User: The target is adenosylcobinamide kinase from Serinicoccus, possibly just one domain of it.
Target sequence: MTSTLVLGSADSGVARHAASLLRGHDAVTCLVTASPPVPAGIADFRERLGQMPGERPEGWTEVPVTSLSMALLASRRPVLVSSVPDWLWSVVESEGLWDDPRAAARHMEPMLEEAAVALRAVPFDVVLVSNEPAAPTASDDRDALLLAELLGVANTRLSAACAQVHVVTAGRVLDLSGARPVPAG
Starting minibinder, 91 residues: MSEREQISIYANAAGLLIDKFKELGIDATNPAEIHKKILEGQAAAKTKKELRDLLRLARLLIKVMKIDYAEKGYAKEFDELYNKYIKPVLN

Modelled complex:
């Protein structure tokens, strides 16, 4: 059993690659985010990240996620985390933290620690789909800047917890699993 | 109370909860595997970070089992075991 973080933009084939890593399983739990109204300040940023419907076999079931660690530990089946960015967005939105970036970061830290612990402990395959957005610009909305910062932290923490890390870019899959990690700060 | 002592308390509690699931005919395969990893990890742990991570995992396992018990209609059974074996030793 293994855990894989797959990084790529929506049009890169990232969802197809992630699904292919679980192709040998008849039954997979796909963790999805409930579709709340998208605040205007982040709608453009979420569109730039892209979110593609997964290409998935008939026996795979969508389950909404609120706590990533609890959803992982409760599963009896391999898990596909369909979008780390959407999960992060949903946490900031549901906790009402858009106006307090320091509180948002403090809230996410223990959630990411719990997710990391769960990823190392579960006895089944897990694939997480995420994106590495372009560096924020001065023209980006404040909420988009916060989400980009949280996503960078989340990707770093999830990368460290996963056995495998793949980047999907230019129609290719790059395996970073053996790459030297940036030293802990 | 040390982290090792706390891990032992939660791991013992998880073992009792897993045994009760088996008595009720409920599939306990995944919680049992995670429980085994906690016990093996406790024996092998060398650093405070490793112990802190194991304690976190042990507490999360109890929390997941509480929800699973409730969803299967056995919330009272969970509470009885928790109040008898877990709550007193954490005071």
């Amino acid at each position: 059993m293994t855990s894989t973080l797959v990084l790529g933009s929506a049009d890169s084939g990232v969802a197809r690659h992630a699904a292919s890593l679980l192709r040998g399983h008849d039954a997979v739990t796909c963790l999805v985010t409930a579709s709340p109204p998208v605040p205007a300040g982040i709608a453009d940023f979420r569109e730039r990240l892209g979110q593609m419907p997964g290409e998935r076999p008939e026996g795979w079931t969508e389950v909404p996620v609120t706590s990533l660690s609890m959803a992982l530990l409760a599963s009896r089946r391999p898990v596909l985390v369909s979008s780390v960015p959407d999960w992060l967005w949903s946490v900031v939105e549901s906790e009402g933290l858009w106006d307090d970036p320091r509180a948002a970061a403090r809230h996410m830290e223990p959630m990411l620690e719990e997710a990391a612990v769960a990823l190392r402990a579960v006895p089944f395959d897990v694939v997480l789909v995420s994106n590495e957005p372009a560096a924020p610009t001065a023209s980006d909305d404040r909420d988009a800047l916060l989400l980009a910062e949280l996503l960078g932290v989340a990707n770093t923490r999830l990368s460290a917890a996963c056995a495998q890390v793949h980047v999907v870019t230019a129609g290719r899959v790059l395996d970073l699993s053996g790459a030297r990690p940036v030293p802990a700060g | 109370m040390s982290e090792r002592e706390q891990i032992s308390i939660y791991a013992n509690a998880a073992g009792l909860l897993i045994d009760k699931f088996k008595e009720l005919g409920i599939d306990a395969t995944n919680p049992a595997e995670i429980h085994k990893k906690i016990l093996e990890g406790q024996a092998a742990a060398k650093t405070k970070k490793e112990l802190r991570d194991l304690l976190r995992l042990a507490r999360l396992l109890i929390k997941v089992m509480k929800i699973d018990y409730a969803e299967k209609g056995y919330a009272k059974e969970f509470d009885e075991l928790y109040n008898k074996y877990i709550k007193p030793v954490l005071n």
What is the site like?

Advisor: The target's helices present nonpolar Met70, Leu73, Ala74, Val117 and Ala121, along with Ser69, Glu113, Glu114 and Arg120. Its loops add Ser75, Arg76, Val122, Pro123 and Phe124. Every structure and binding outcome here is computed, not measured.

User: The starting binder is the reference until a design beats it. I'm thinking about K37L with L57V. Worth it?

Advisor: Probably not; binding is predicted to fall sharply. In the reference, Lys37 in binder helix 2 hydrogen-bonds to the backbone of target Ala121, while Leu57 in helix 3 rests against target Val117 and Ala121. The variant cannot be placed reliably on the target, and this design alone cannot say which change is responsible.

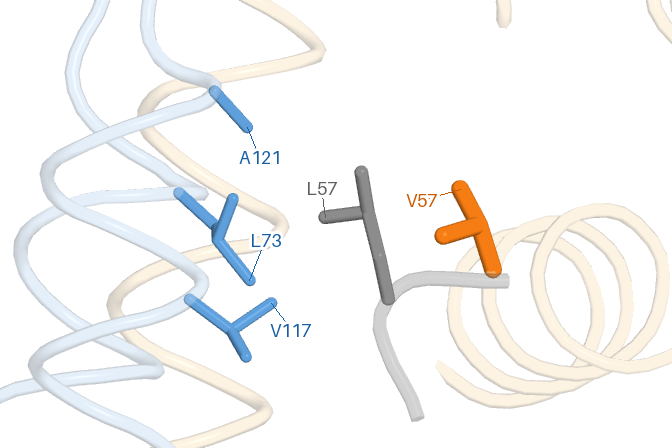
L57V laid onto the reference pose near target Leu73, Val117 and Ala121, with the old side chain gray, the new one orange and target residues blue. These views use one predicted model apiece and draw its polar contacts as dashes; the description keeps to bonds found in a majority of the models.

User: Rate R56H as a change to the binder.

Advisor: Very harmful to binding, most likely. Arg56 in helix 3 lies against target Glu113, whereas histidine only grazes Glu114. A long, positive side chain probably suits this acidic patch better than a short, mostly neutral ring.

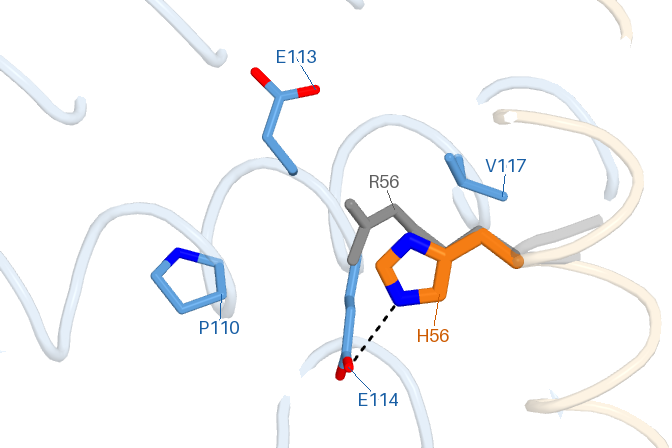
R56H with target Pro110, Glu113, Glu114 and Val117.

User: Is K37S an upgrade?

Advisor: No, a predicted downgrade. Serine loses lysine's hydrogen bond and contact with target Ala121, apparently being too short to reach. Binder Leu60 picks up a contact with target Ser69, but that does not make up the loss.

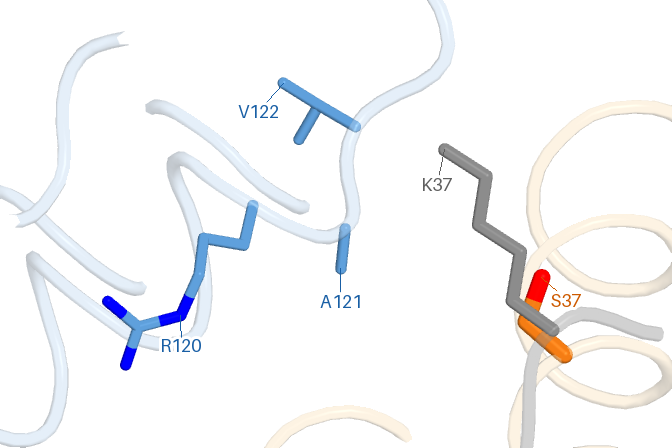
K37S with target Arg120, Ala121 and Val122.

User: Is L57P predicted to improve on the reference?

Advisor: No, it is a large predicted step backward. Leucine covers target Val117 and Ala121; with proline, no dependable binding arrangement emerges. Proline has less reach and lacks the backbone NH a helix needs, so it may also distort helix 3.

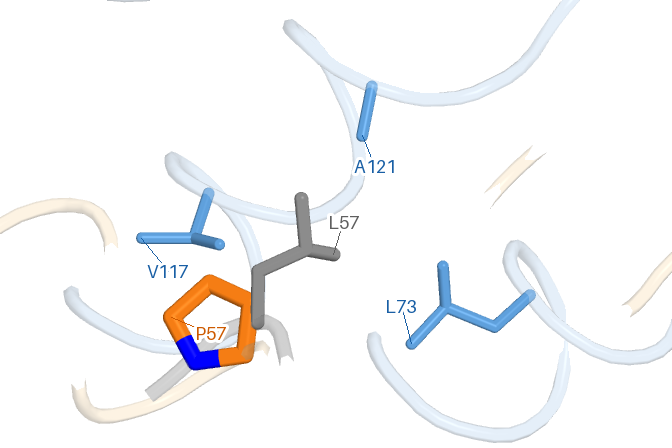
L57P laid onto the reference pose near target Leu73, Val117 and Ala121.

User: What about K37L by itself? Worth it?

Advisor: Probably not; a steep drop in binding is predicted. The binder's placement becomes uncertain, and leucine's side chain cannot donate lysine's hydrogen bond to target Ala121. This change alone could account for the earlier paired result, leaving the effect of L57V unknown.

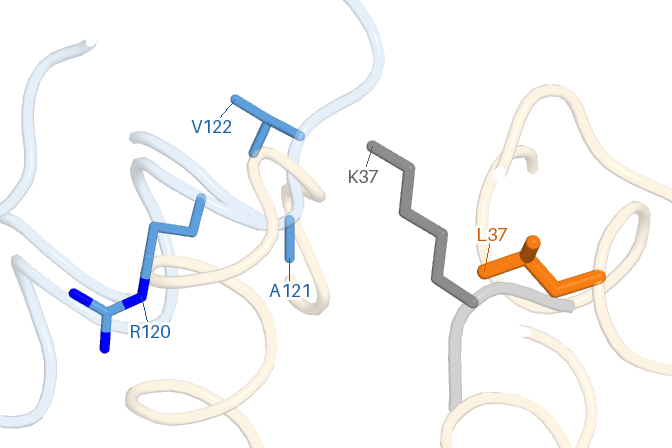
K37L laid onto the reference pose near target Arg120, Ala121 and Val122.

User: How would you rate I34M?

Advisor: Harmful to binding, most likely. Ile34 in binder helix 2 lightly brushes target Leu73, Ala121 and Pro123. Methionine settles more firmly against Leu73 alone. Perhaps the branched isoleucine fits among these residues better than a flexible chain does.

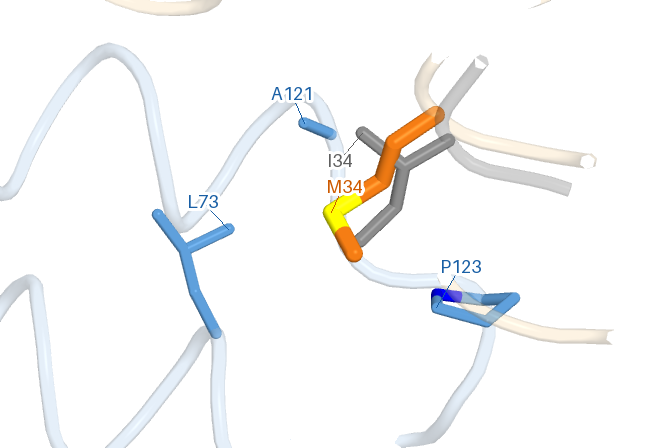
I34M with target Leu73, Ala121 and Pro123.

User: Is K76E in the binder an upgrade?

Advisor: Yes, a predicted upgrade, and it becomes the reference. Neither lysine nor glutamate at this helix 4 position makes lasting contact with the target. However, binder Lys72 no longer sits close to target Arg76, so the gain may come indirectly from less repulsion between positive charges.

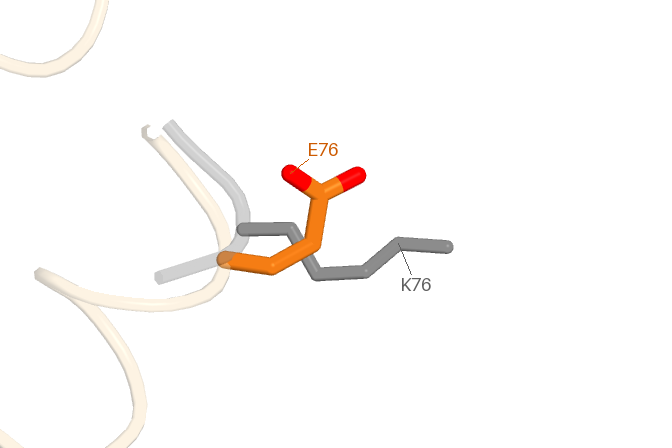
K76E in the binder, with no target residue close enough to be drawn.

User: Does N12D with M65A improve on that reference?

Advisor: Yes, an improvement is predicted, and both changes carry forward alongside K76E. Position 12 in helix 1 and position 65 in helix 3 have no persistent target contacts before or after. Binder Asn30 even loses its hydrogen bond to the backbone of target Ser75. The contacts do not explain the gain, and neither change can be credited separately.

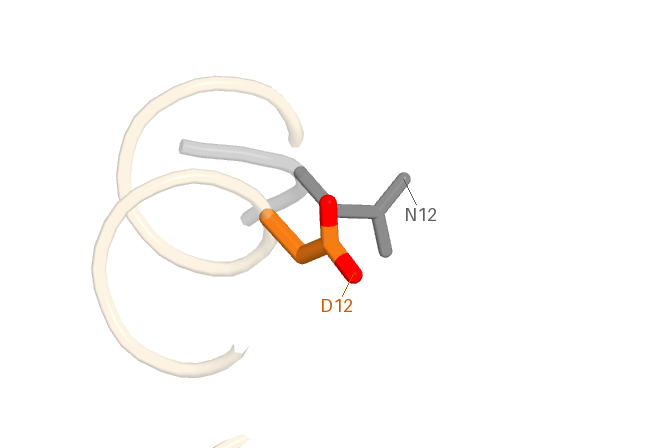
N12D, with no target residue close enough to be drawn.

User: I'm considering D68L. Worth it?

Advisor: Probably not; binding is predicted to weaken. Asp68 in helix 3 forms a salt bridge with target Arg76, while leucine only skims Ala74 and Arg76. Binder Asp27 and Pro31 lose their contacts with that arginine too. Binder Asn30 regains its bond to target Ser75 and meets Phe124, but the charge pair seems to matter more.

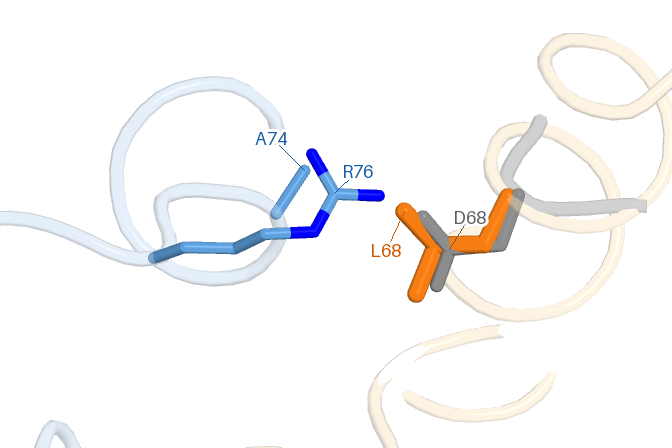
D68L with target Ala74 and Arg76.

User: Rate D53N for binding.

Advisor: Neutral, most likely, so the reference stays. Asp53 in helix 3 touches target Val117 and sits near the like-charged Glu113. Asparagine keeps the contact and removes that charge, and binder Lys49 is no longer close to target Arg120. Neither apparent repulsion seems to cost much.

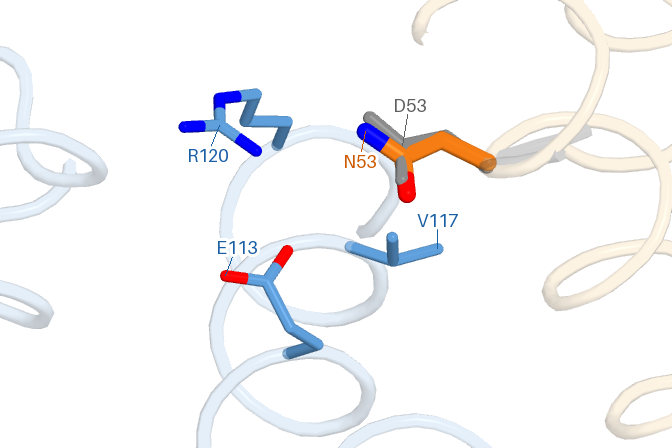
D53N with target Glu113, Val117 and Arg120.

User: Is L60M an upgrade?

Advisor: No, more of a sidegrade in the predictions, and it is not kept. Leu60 in helix 3 nestles against target Leu73 and Glu114. Methionine holds both and also reaches Val117. Either nonpolar chain seems to fill this space adequately.

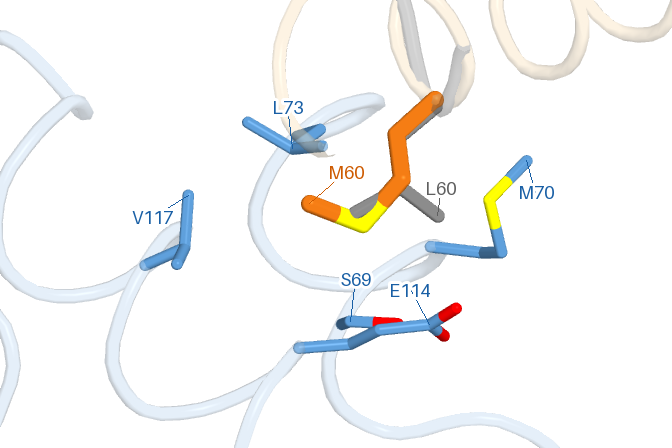
L60M with target Ser69, Met70, Leu73, Glu114 and Val117.

User: Is K37R expected to beat the reference?

Advisor: No, predicted binding is roughly equal, so lysine stays. Arginine keeps the hydrogen bond to the backbone of target Ala121, adds one to that of Val122, and leans on Pro123 instead of Ala121. Together with the serine and leucine results, this suggests position 37 needs a long, positive hydrogen-bond donor.

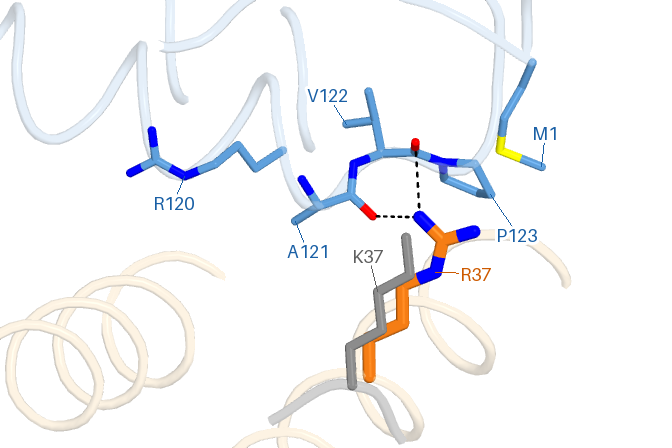
K37R with target Met1, Arg120, Ala121, Val122 and Pro123.

User: Would L57F be worth it?

Advisor: Probably not; binding is predicted to fall a long way. In the current reference, Leu57 fits against target Leu73, Val117 and Ala121. With phenylalanine, the model finds no trustworthy position for the binder. The rigid ring is plausibly too bulky for a space that leucine already fills.

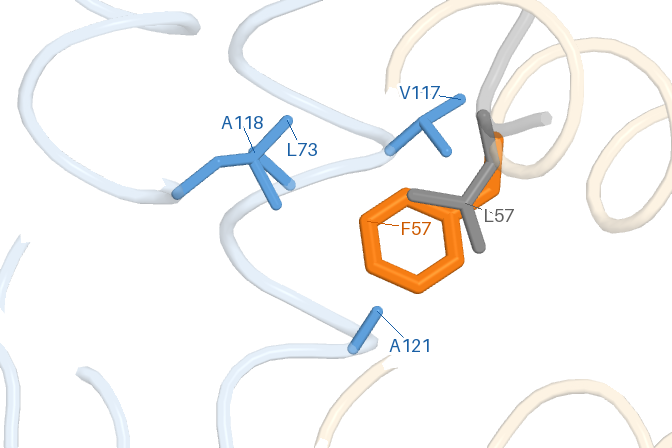
L57F laid onto the reference pose near target Leu73, Val117, Ala118 and Ala121.

User: Rate D27M combined with K37R.

Advisor: Very harmful to binding, most likely. The backbone of Asp27, in a binder loop, hydrogen-bonds to target Arg76; methionine loses that bond and makes only glancing contact. Arg37 still bonds to the target backbone, now at Arg120 and Ala121. Since K37R alone is neutral, D27M is the likelier cause, perhaps by shifting the loop or removing negative charge near Arg76.

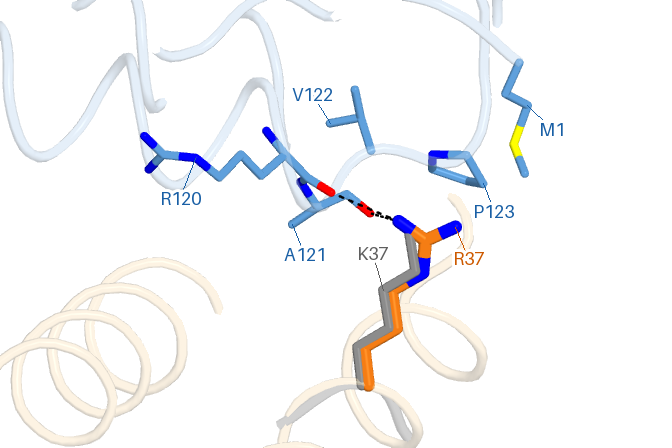
K37R in the paired design, with target Met1, Arg120, Ala121, Val122 and Pro123.

User: Is D27I with D68V an upgrade?

Advisor: No, a major predicted downgrade. Both aspartates engage target Arg76, but Ile27 has no stable target contact and Val68 merely brushes Ala74. Binder Pro31 also leaves Arg76, and binder Asn30 and Glu33 leave target Pro123. Asn30 instead bonds to the target backbone at Leu73, Ala74 and Ser75. Losing the hold on Arg76 probably outweighs this, though the two changes cannot be separated.

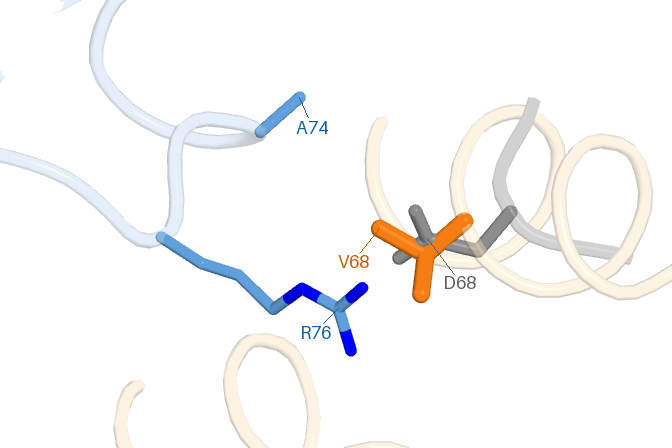
D68V with target Ala74 and Arg76.

User: Is N30M with D68Q predicted to be an improvement?

Advisor: No, a big step backward is predicted. In helix 2, Met30 extends asparagine's contact with target Pro123 to Leu73 and Phe124. Gln68 gives up the salt bridge and only grazes target Ala74 and Arg76. Elsewhere, binder Asp27 and Lys63 gain salt bridges to target Arg76 and Glu114 respectively, and binder Arg56 reaches target Val117. Binder Pro31 and Ile34 lose contact with target Arg76 and Pro123. Losing Asp68 fits the earlier declines, but N30M may contribute too.

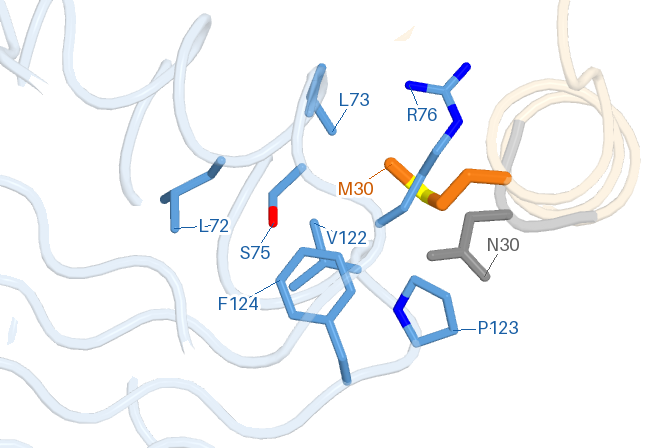
N30M with target Leu72, Leu73, Ser75, Arg76, Val122, Pro123 and Phe124.

User: Which design is best overall?

Advisor: The one carrying N12D, M65A and K76E. It is predicted to bind far better than the start, with a confidently modelled interface, although none of these changes directly contacts the target.
Final sequence: MSEREQISIYADAAGLLIDKFKELGIDATNPAEIHKKILEGQAAAKTKKELRDLLRLARLLIKVAKIDYAEKGYAEEFDELYNKYIKPVLN

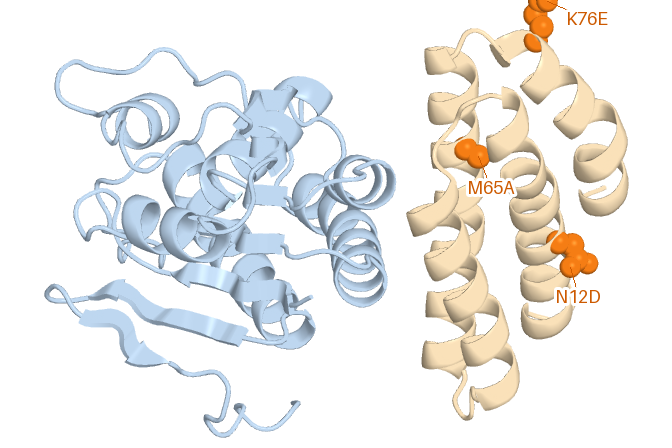
The final complex, with the target pale blue, the binder pale orange and side chains that differ from the start as orange spheres.

User: So what does this target want from a binder?

Advisor: The predictions favor a nonpolar center with charged edges. At the center, binder Leu57 covers target Leu73, Val117 and Ala121, and position 60 takes leucine or methionine. Binder Ile34 meets target Ala121 and Pro123, while binder Val64, never varied here, lies against target Met70, Leu73 and Ala74.

At the edges, they favor binder Asp68 and Asp27 facing target Arg76, binder Arg56 beside target Glu113, and lysine or arginine at position 37 to reach the backbone of target Ala121. Position 53 accepts aspartate or asparagine. Outside the interface, they favor Glu76 and the pairing of Asp12 with Ala65.

They disfavor proline or phenylalanine at 57, serine or leucine at 37, histidine at 56, methionine at 34, and giving up the aspartates that face target Arg76. Extra contacts alone do not reliably improve predicted binding.